Client: This site on an XRE family transcriptional regulator from Eggerthella mixes hydrophobic side chains with charges and exposed backbone. How can a nanobody cover the greasy parts while satisfying the polar groups beside them?

The target sequence: MLGENVRRMRSYSNITKTRLALMVSIGRPLLNRIEDGTADVRLSVVTKLADSLATTPSFLLAKHSDEDIRHEIAHRKASSPVAAVRHARFY

The starting nanobody: QVQLVESGGGMVQPGGSLRLSCAASGFTLNYGLMSWVRRAPGKGPEWVSTILLASGFTDYADSVKGRFTISRDNAKNTLYLQMNSLKPEDTALYYCAKRDHDGNRVIWYWGQGTQVTVSS

Consultant: We can compare each candidate with its parent, the best design up to that point. All structures and effects on binding here are computational judgments from a model's view of the interface, not measurements. Numbering is sequential along each chain and follows no antibody scheme.

Client: What does R105Y/W108F in the binder's CDR3 do?

Consultant: It is predicted to destabilize the complex. In the parent, R105 only grazes target H75, while W108 rests against target S80 and P81. The candidate has no reliable placement, so its contacts are unknown. The smaller ring at 108 may cover the proline less well, but the edits cannot be separated.

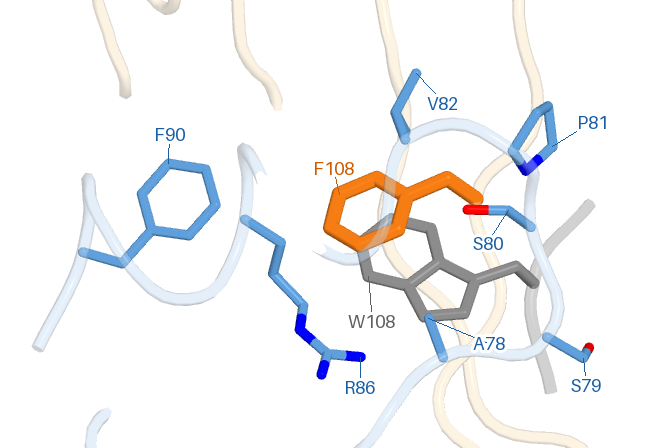
W108F is shown near target S80, P81 and V82, with the old side chain gray, the new one orange and target residues blue. Only one of the repeated predictions is pictured each time, with dashes for its possible hydrogen bonds; some don't hold up in repeat predictions, and the text doesn't count them.

Client: And L52V, in CDR2?

Consultant: This edit is also predicted to destabilize the complex. The leucine lies against target M23 and S52, and with valine the model cannot settle on a binding arrangement. Valine is still hydrophobic, but is shorter and branches nearer the backbone, so its shape may not suit that surface.

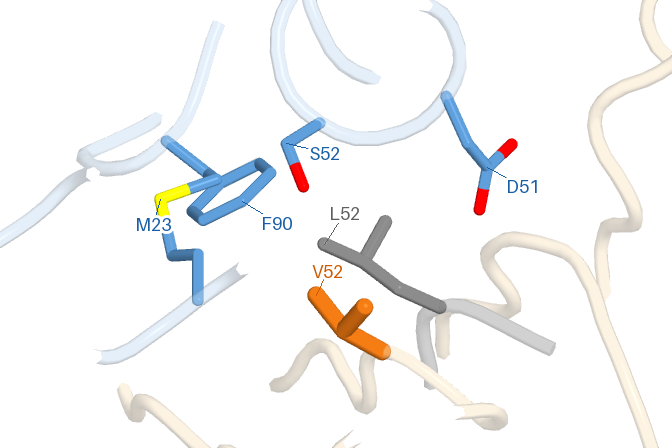
L52V is shown with target M23, D51, S52 and F90.

Client: What about L52Y/S55R, both in CDR2?

Consultant: The prediction is that they destabilize the complex. Besides the leucine's packing, the parent has S55 hydrogen bonding to the backbone of target M23 and touching target V24. The candidate's position is uncertain. Both replacements are larger, so crowding is plausible, though either could be responsible.

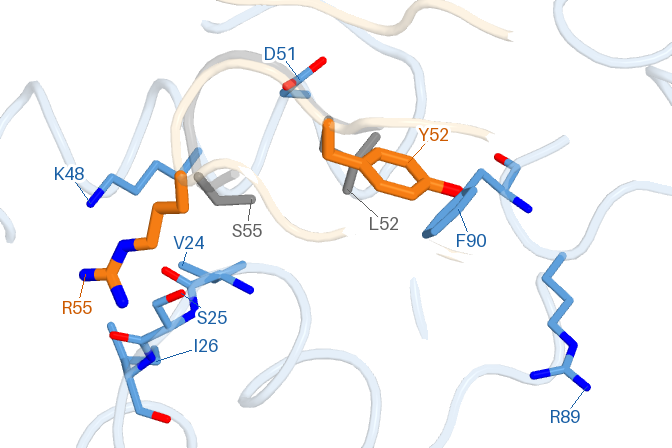
L52Y/S55R is laid onto the parent's pose, near target V24, S25, K48 and D51.

Client: How does F57N, further along CDR2, fare?

Consultant: It is expected to destabilize the complex. F57 covers a hydrophobic patch made of target L22, M23 and F90. No dependable pose emerges with asparagine, whose small polar amide is presumably a poor match for those side chains.

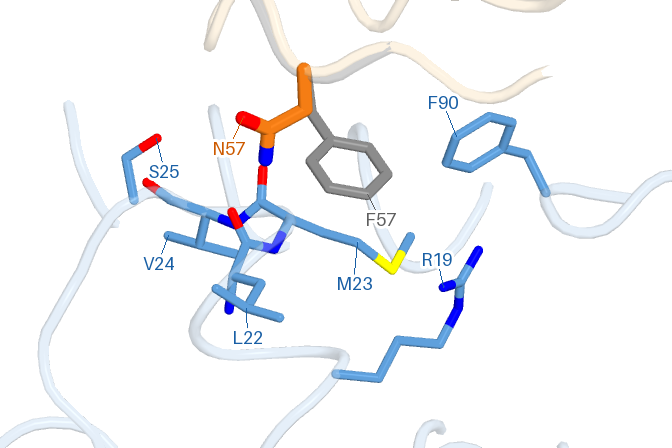
F57N is overlaid on the parent's pose beside target L22, M23 and F90.

Client: Back at position 52, what does L52H do?

Consultant: Histidine is predicted to destabilize the complex. What replaces the leucine's contacts with target M23 and S52 is unclear, since the candidate cannot be placed reliably. A flat, polar ring probably fits here less well than leucine's aliphatic chain.

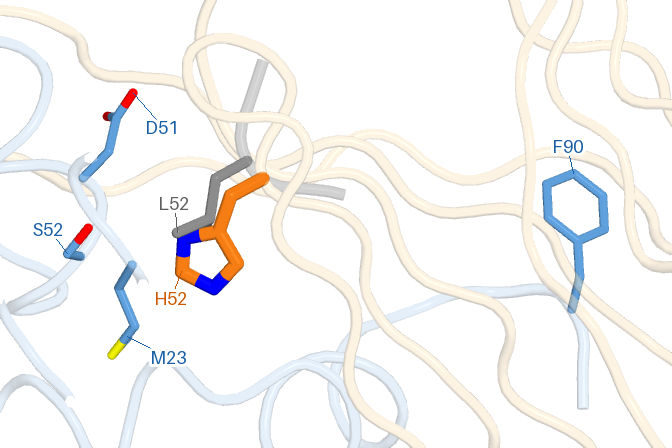
L52H is shown beside target M23, D51, S52 and F90.

Client: And F57L?

Consultant: This, too, is predicted to destabilize the complex, so the starting design remains the parent. The new leucine's contacts cannot be assigned. Together with asparagine, it suggests that hydrophobicity alone is insufficient, and that the patch around target L22 and M23 prefers a broad ring.

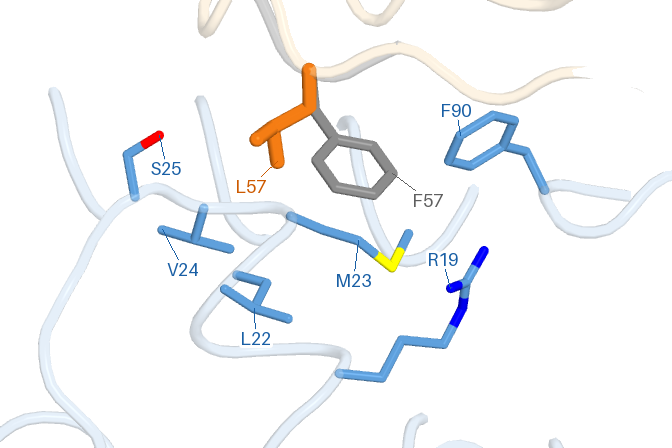
F57L is overlaid on the parent's pose near target R19, L22, M23 and F90.

Client: What happens with L33W in CDR1?

Consultant: It is predicted to stabilize the complex greatly, and this candidate becomes the parent. L33 hardly reaches target D51 and F90, whereas W33 hydrogen bonds to the backbone of target D51 and leans on target A54. The indole offers both a donor and a packing surface, which may contribute. Elsewhere, binder R99 moves its hydrogen bond from the backbone of target D51 to that of target A54, and binder P45 leaves target V82.

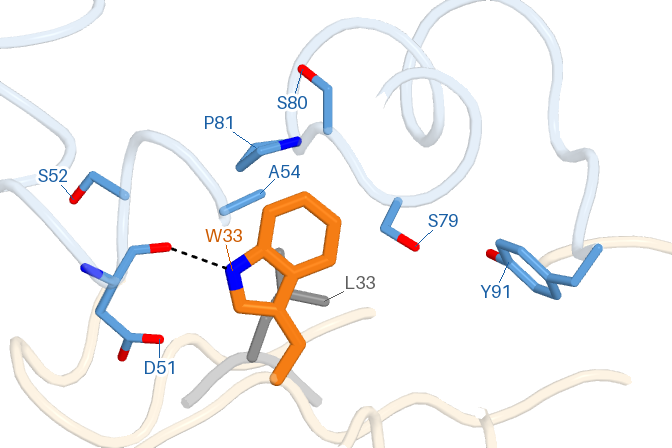
L33W is shown with target D51, S52, A54 and Y91.

Client: What about W33G at the same position?

Consultant: Glycine is predicted to stabilize the complex further, and is carried forward. The tryptophan's contacts disappear, and G33 has no lasting ones of its own. The nanobody shifts, however: its T50 and D59 now meet target Y91, with D59 forming a hydrogen bond. Binder Y31 eases away from target T47 and D51, and binder F57 from target R19. Since both a large residue and a tiny one outrank leucine, this position may matter mainly through how the whole binder sits.

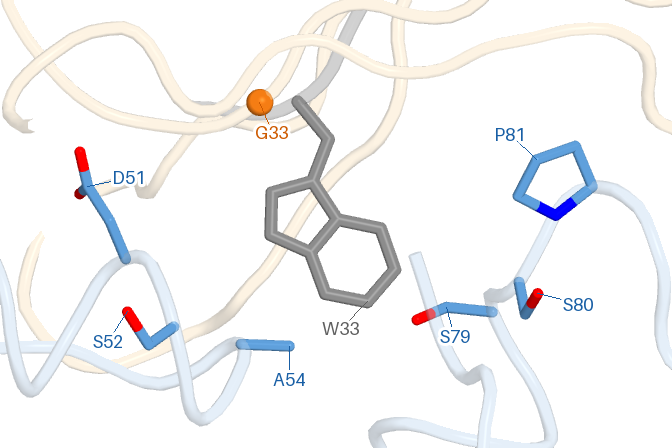
W33G is shown near target D51, S52 and A54.

Client: How does S35A/L52M, spanning CDR1 and CDR2, compare?

Consultant: A large destabilization is predicted. S35 only brushes target Y91, and alanine makes no steady contact. L52 fits against target M23, D51 and S52, whereas methionine merely skims target M23, D51 and Y91. Hydrogen bonds from the binder's A54 backbone to target D51 and from binder D59 to target Y91 are lost, despite some new packing elsewhere. A looser CDR2 fit would agree with the other edits at 52, but S35A may share the blame.

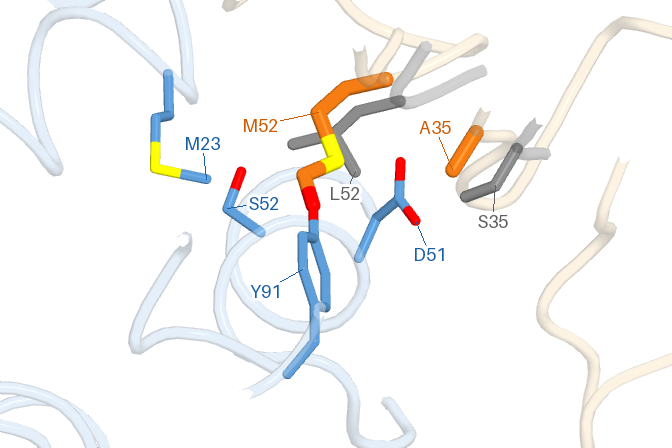
S35A/L52M is shown with target M23, D51, S52 and Y91.

Client: What does S55M do by itself?

Consultant: It is expected to destabilize the complex severely. The serine hydrogen bonds to the backbone of target M23 while nestling against target V24 and K48. Methionine yields no trustworthy pose. It lacks the hydroxyl and needs more room, and either could matter so close to the target's backbone.

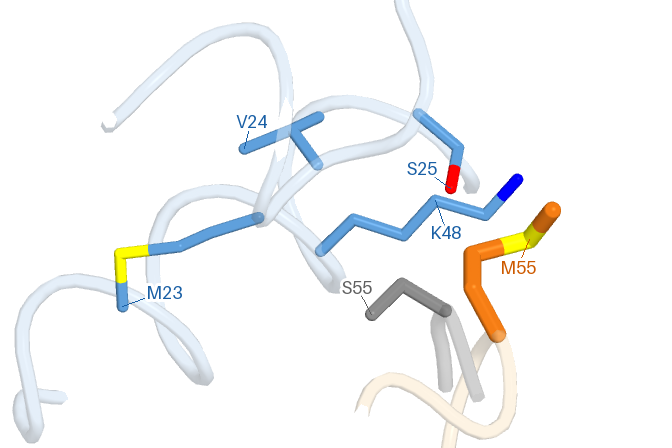
S55M is laid onto the parent's pose beside target M23, V24 and K48.

Client: And T50Y, at the start of CDR2?

Consultant: The model predicts that it strongly destabilizes the complex. T50 sits against target Y91, and the candidate's arrangement is unresolved. A second bulky ring may simply not fit where the compact threonine meets that tyrosine.

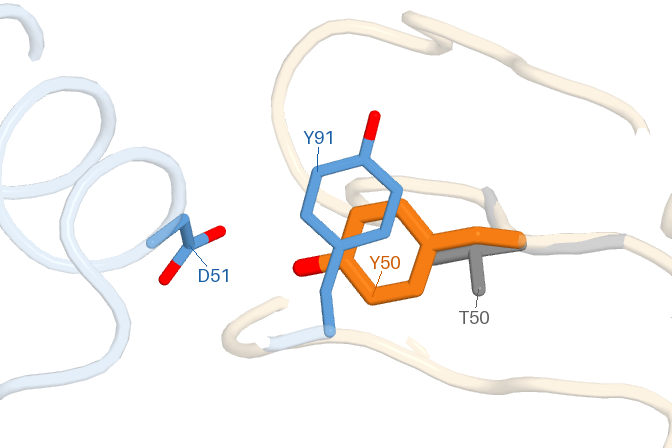
T50Y is overlaid on the parent's pose with target D51 and Y91.

Client: What comes of H101Y/N104Y in CDR3?

Consultant: The pair is predicted to stabilize the complex, and joins G33 in the new parent. H101 touches target T56, while Y101 covers both target T56 and P57. N104 scarcely reaches target T56 and S58, while Y104 rests on target S58. Aromatic rings often pack well against proline and small residues, so broader coverage is a reasonable explanation. Neither edit can be credited alone.

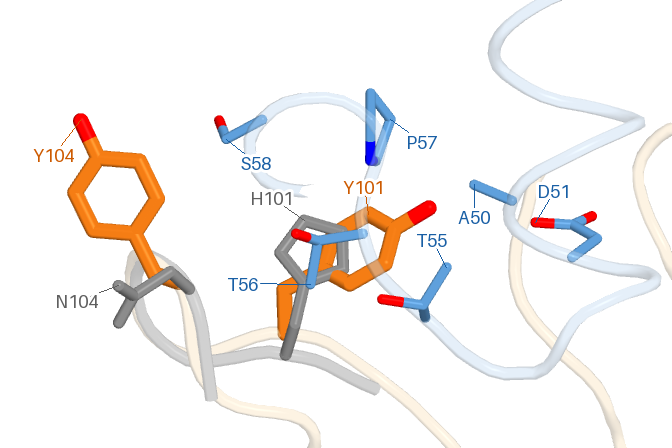
H101Y/N104Y is shown with target T56, P57 and S58.

Client: What about S55F/G103R, in CDR2 and CDR3?

Consultant: Together they are predicted to destabilize the complex greatly. F55 touches target M23 and K48 but cannot make the serine's hydrogen bond. Nearby, binder L52 loses target M23, and binder A54 loses both target K48 and its backbone hydrogen bond to target D51, although binder Y101 gains target T55. G103 grazes target T56, and arginine finds no steady partner. The pattern suggests that the phenyl ring pries CDR2 away, though a cost from G103R is not excluded.

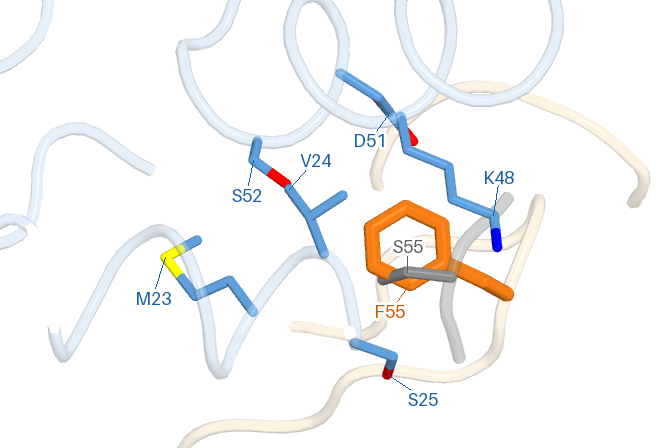
S55F is shown near target M23, V24, K48 and D51.

Client: And S55Q/D59W, both in CDR2?

Consultant: Here again, a large destabilization is predicted. The parent's D59 forms salt bridges with target R19 and R89, which tryptophan cannot make. Glutamine can hydrogen bond, but may be too long to replace serine at the backbone of target M23. With two edits and no reliable pose, both explanations remain tentative.

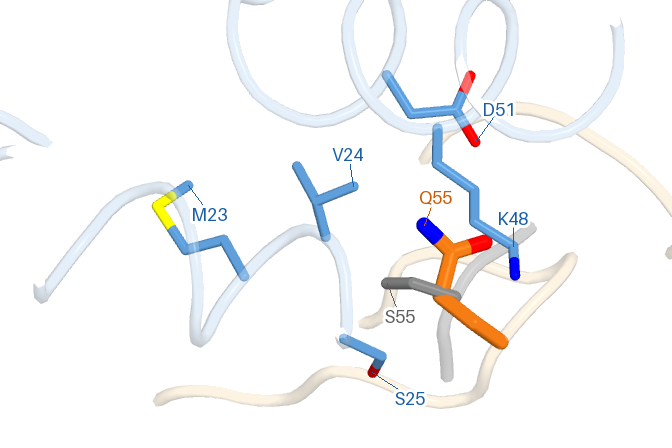
S55Q is laid onto the parent's pose near target M23, V24 and K48.

Client: How does A54I in CDR2 fare?

Consultant: Isoleucine is expected to destabilize the complex. The binder's alanine touches target K48, and its backbone hydrogen bonds to target D51. Isoleucine lies against target T47, K48 and D51, but that bond is absent. Binder S55 also loses target K48, while binder R99 gains a salt bridge with target D51. The added contacts apparently do not make up for disturbing the loop's close fit.

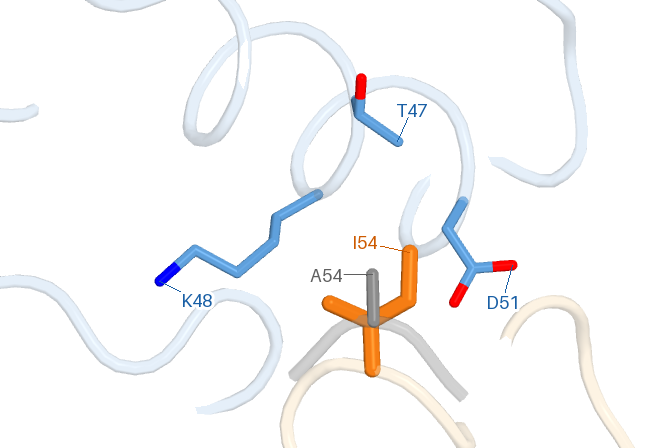
A54I is shown with target T47, K48 and D51.

Client: What does Y31D in CDR1 do?

Consultant: It is predicted to destabilize the complex. Both residues only brush target T47 and D51, so the local contacts do not explain this. Repulsion between the two aspartates is possible. Farther away, the backbone of binder Y60 loses a hydrogen bond to target R89.

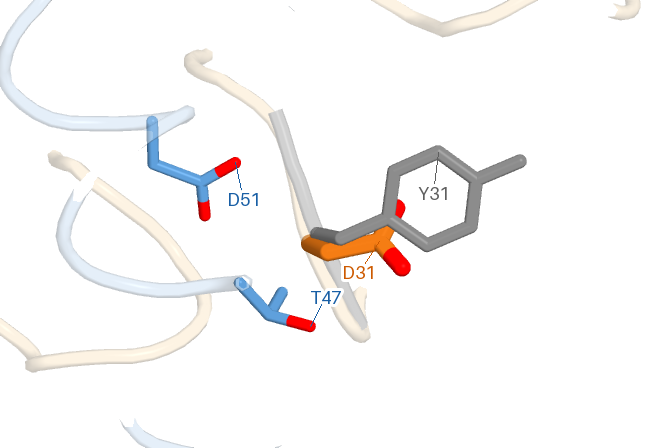
Y31D is shown near target T47 and D51.

Client: And G103S/W108Y in CDR3?

Consultant: Predicted stability is about unchanged, and the parent is kept. Where glycine grazes target T56, S103 makes a backbone hydrogen bond to target S58. W108 hydrogen bonds to the backbone of target S79 and contacts target S79, P81 and Y91. Tyrosine covers target S79, S80 and P81 without that bond, and binder Y60 again loses its bond to target R89. The gains and losses may roughly cancel.

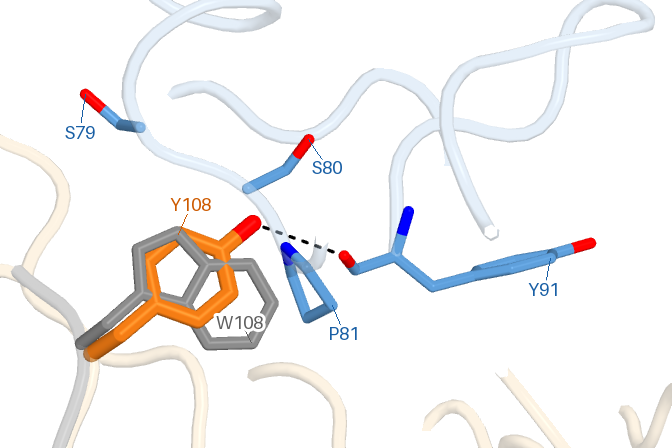
W108Y is shown with target S79, S80, P81 and Y91.

Client: Which design ranks best overall?

Consultant: The one carrying L33G/H101Y/N104Y relative to the start. Its complex is predicted to be far more stable, with moderate confidence in the modelled interface.

Its sequence: QVQLVESGGGMVQPGGSLRLSCAASGFTLNYGGMSWVRRAPGKGPEWVSTILLASGFTDYADSVKGRFTISRDNAKNTLYLQMNSLKPEDTALYYCAKRDYDGYRVIWYWGQGTQVTVSS

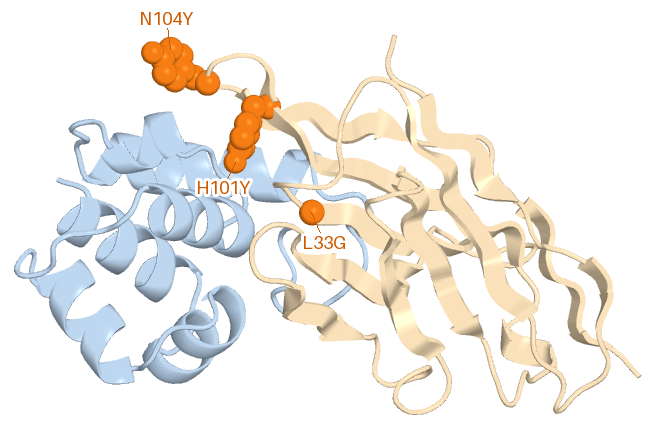
The whole final complex is shown with the target pale blue, the binder pale orange and the side chains that differ from the start as orange spheres.

Client: So what does this target want from a binder?

Consultant: The predictions favor a closely fitted CDR2, with leucine at 52 against target M23 and phenylalanine at 57 over target L22 and M23. Around them, they favor compact residues: T50 against target Y91, A54 beside target K48 and D51, and S55 hydrogen bonding to the target's backbone. An acid at binder 59 pairs with target R19 and R89, though no candidate isolates its value.

In CDR1, glycine ranks highest of the residues compared at 33, probably through the pose it allows. In CDR3, the predictions favor tyrosines at 101 and 104 together along target T56 to S58, and the modelled interface keeps an aromatic ring at 108 against target P81. They argue against extra bulk at binder 50, 54 or 55, replacing L52 or F57, and aspartate at 31.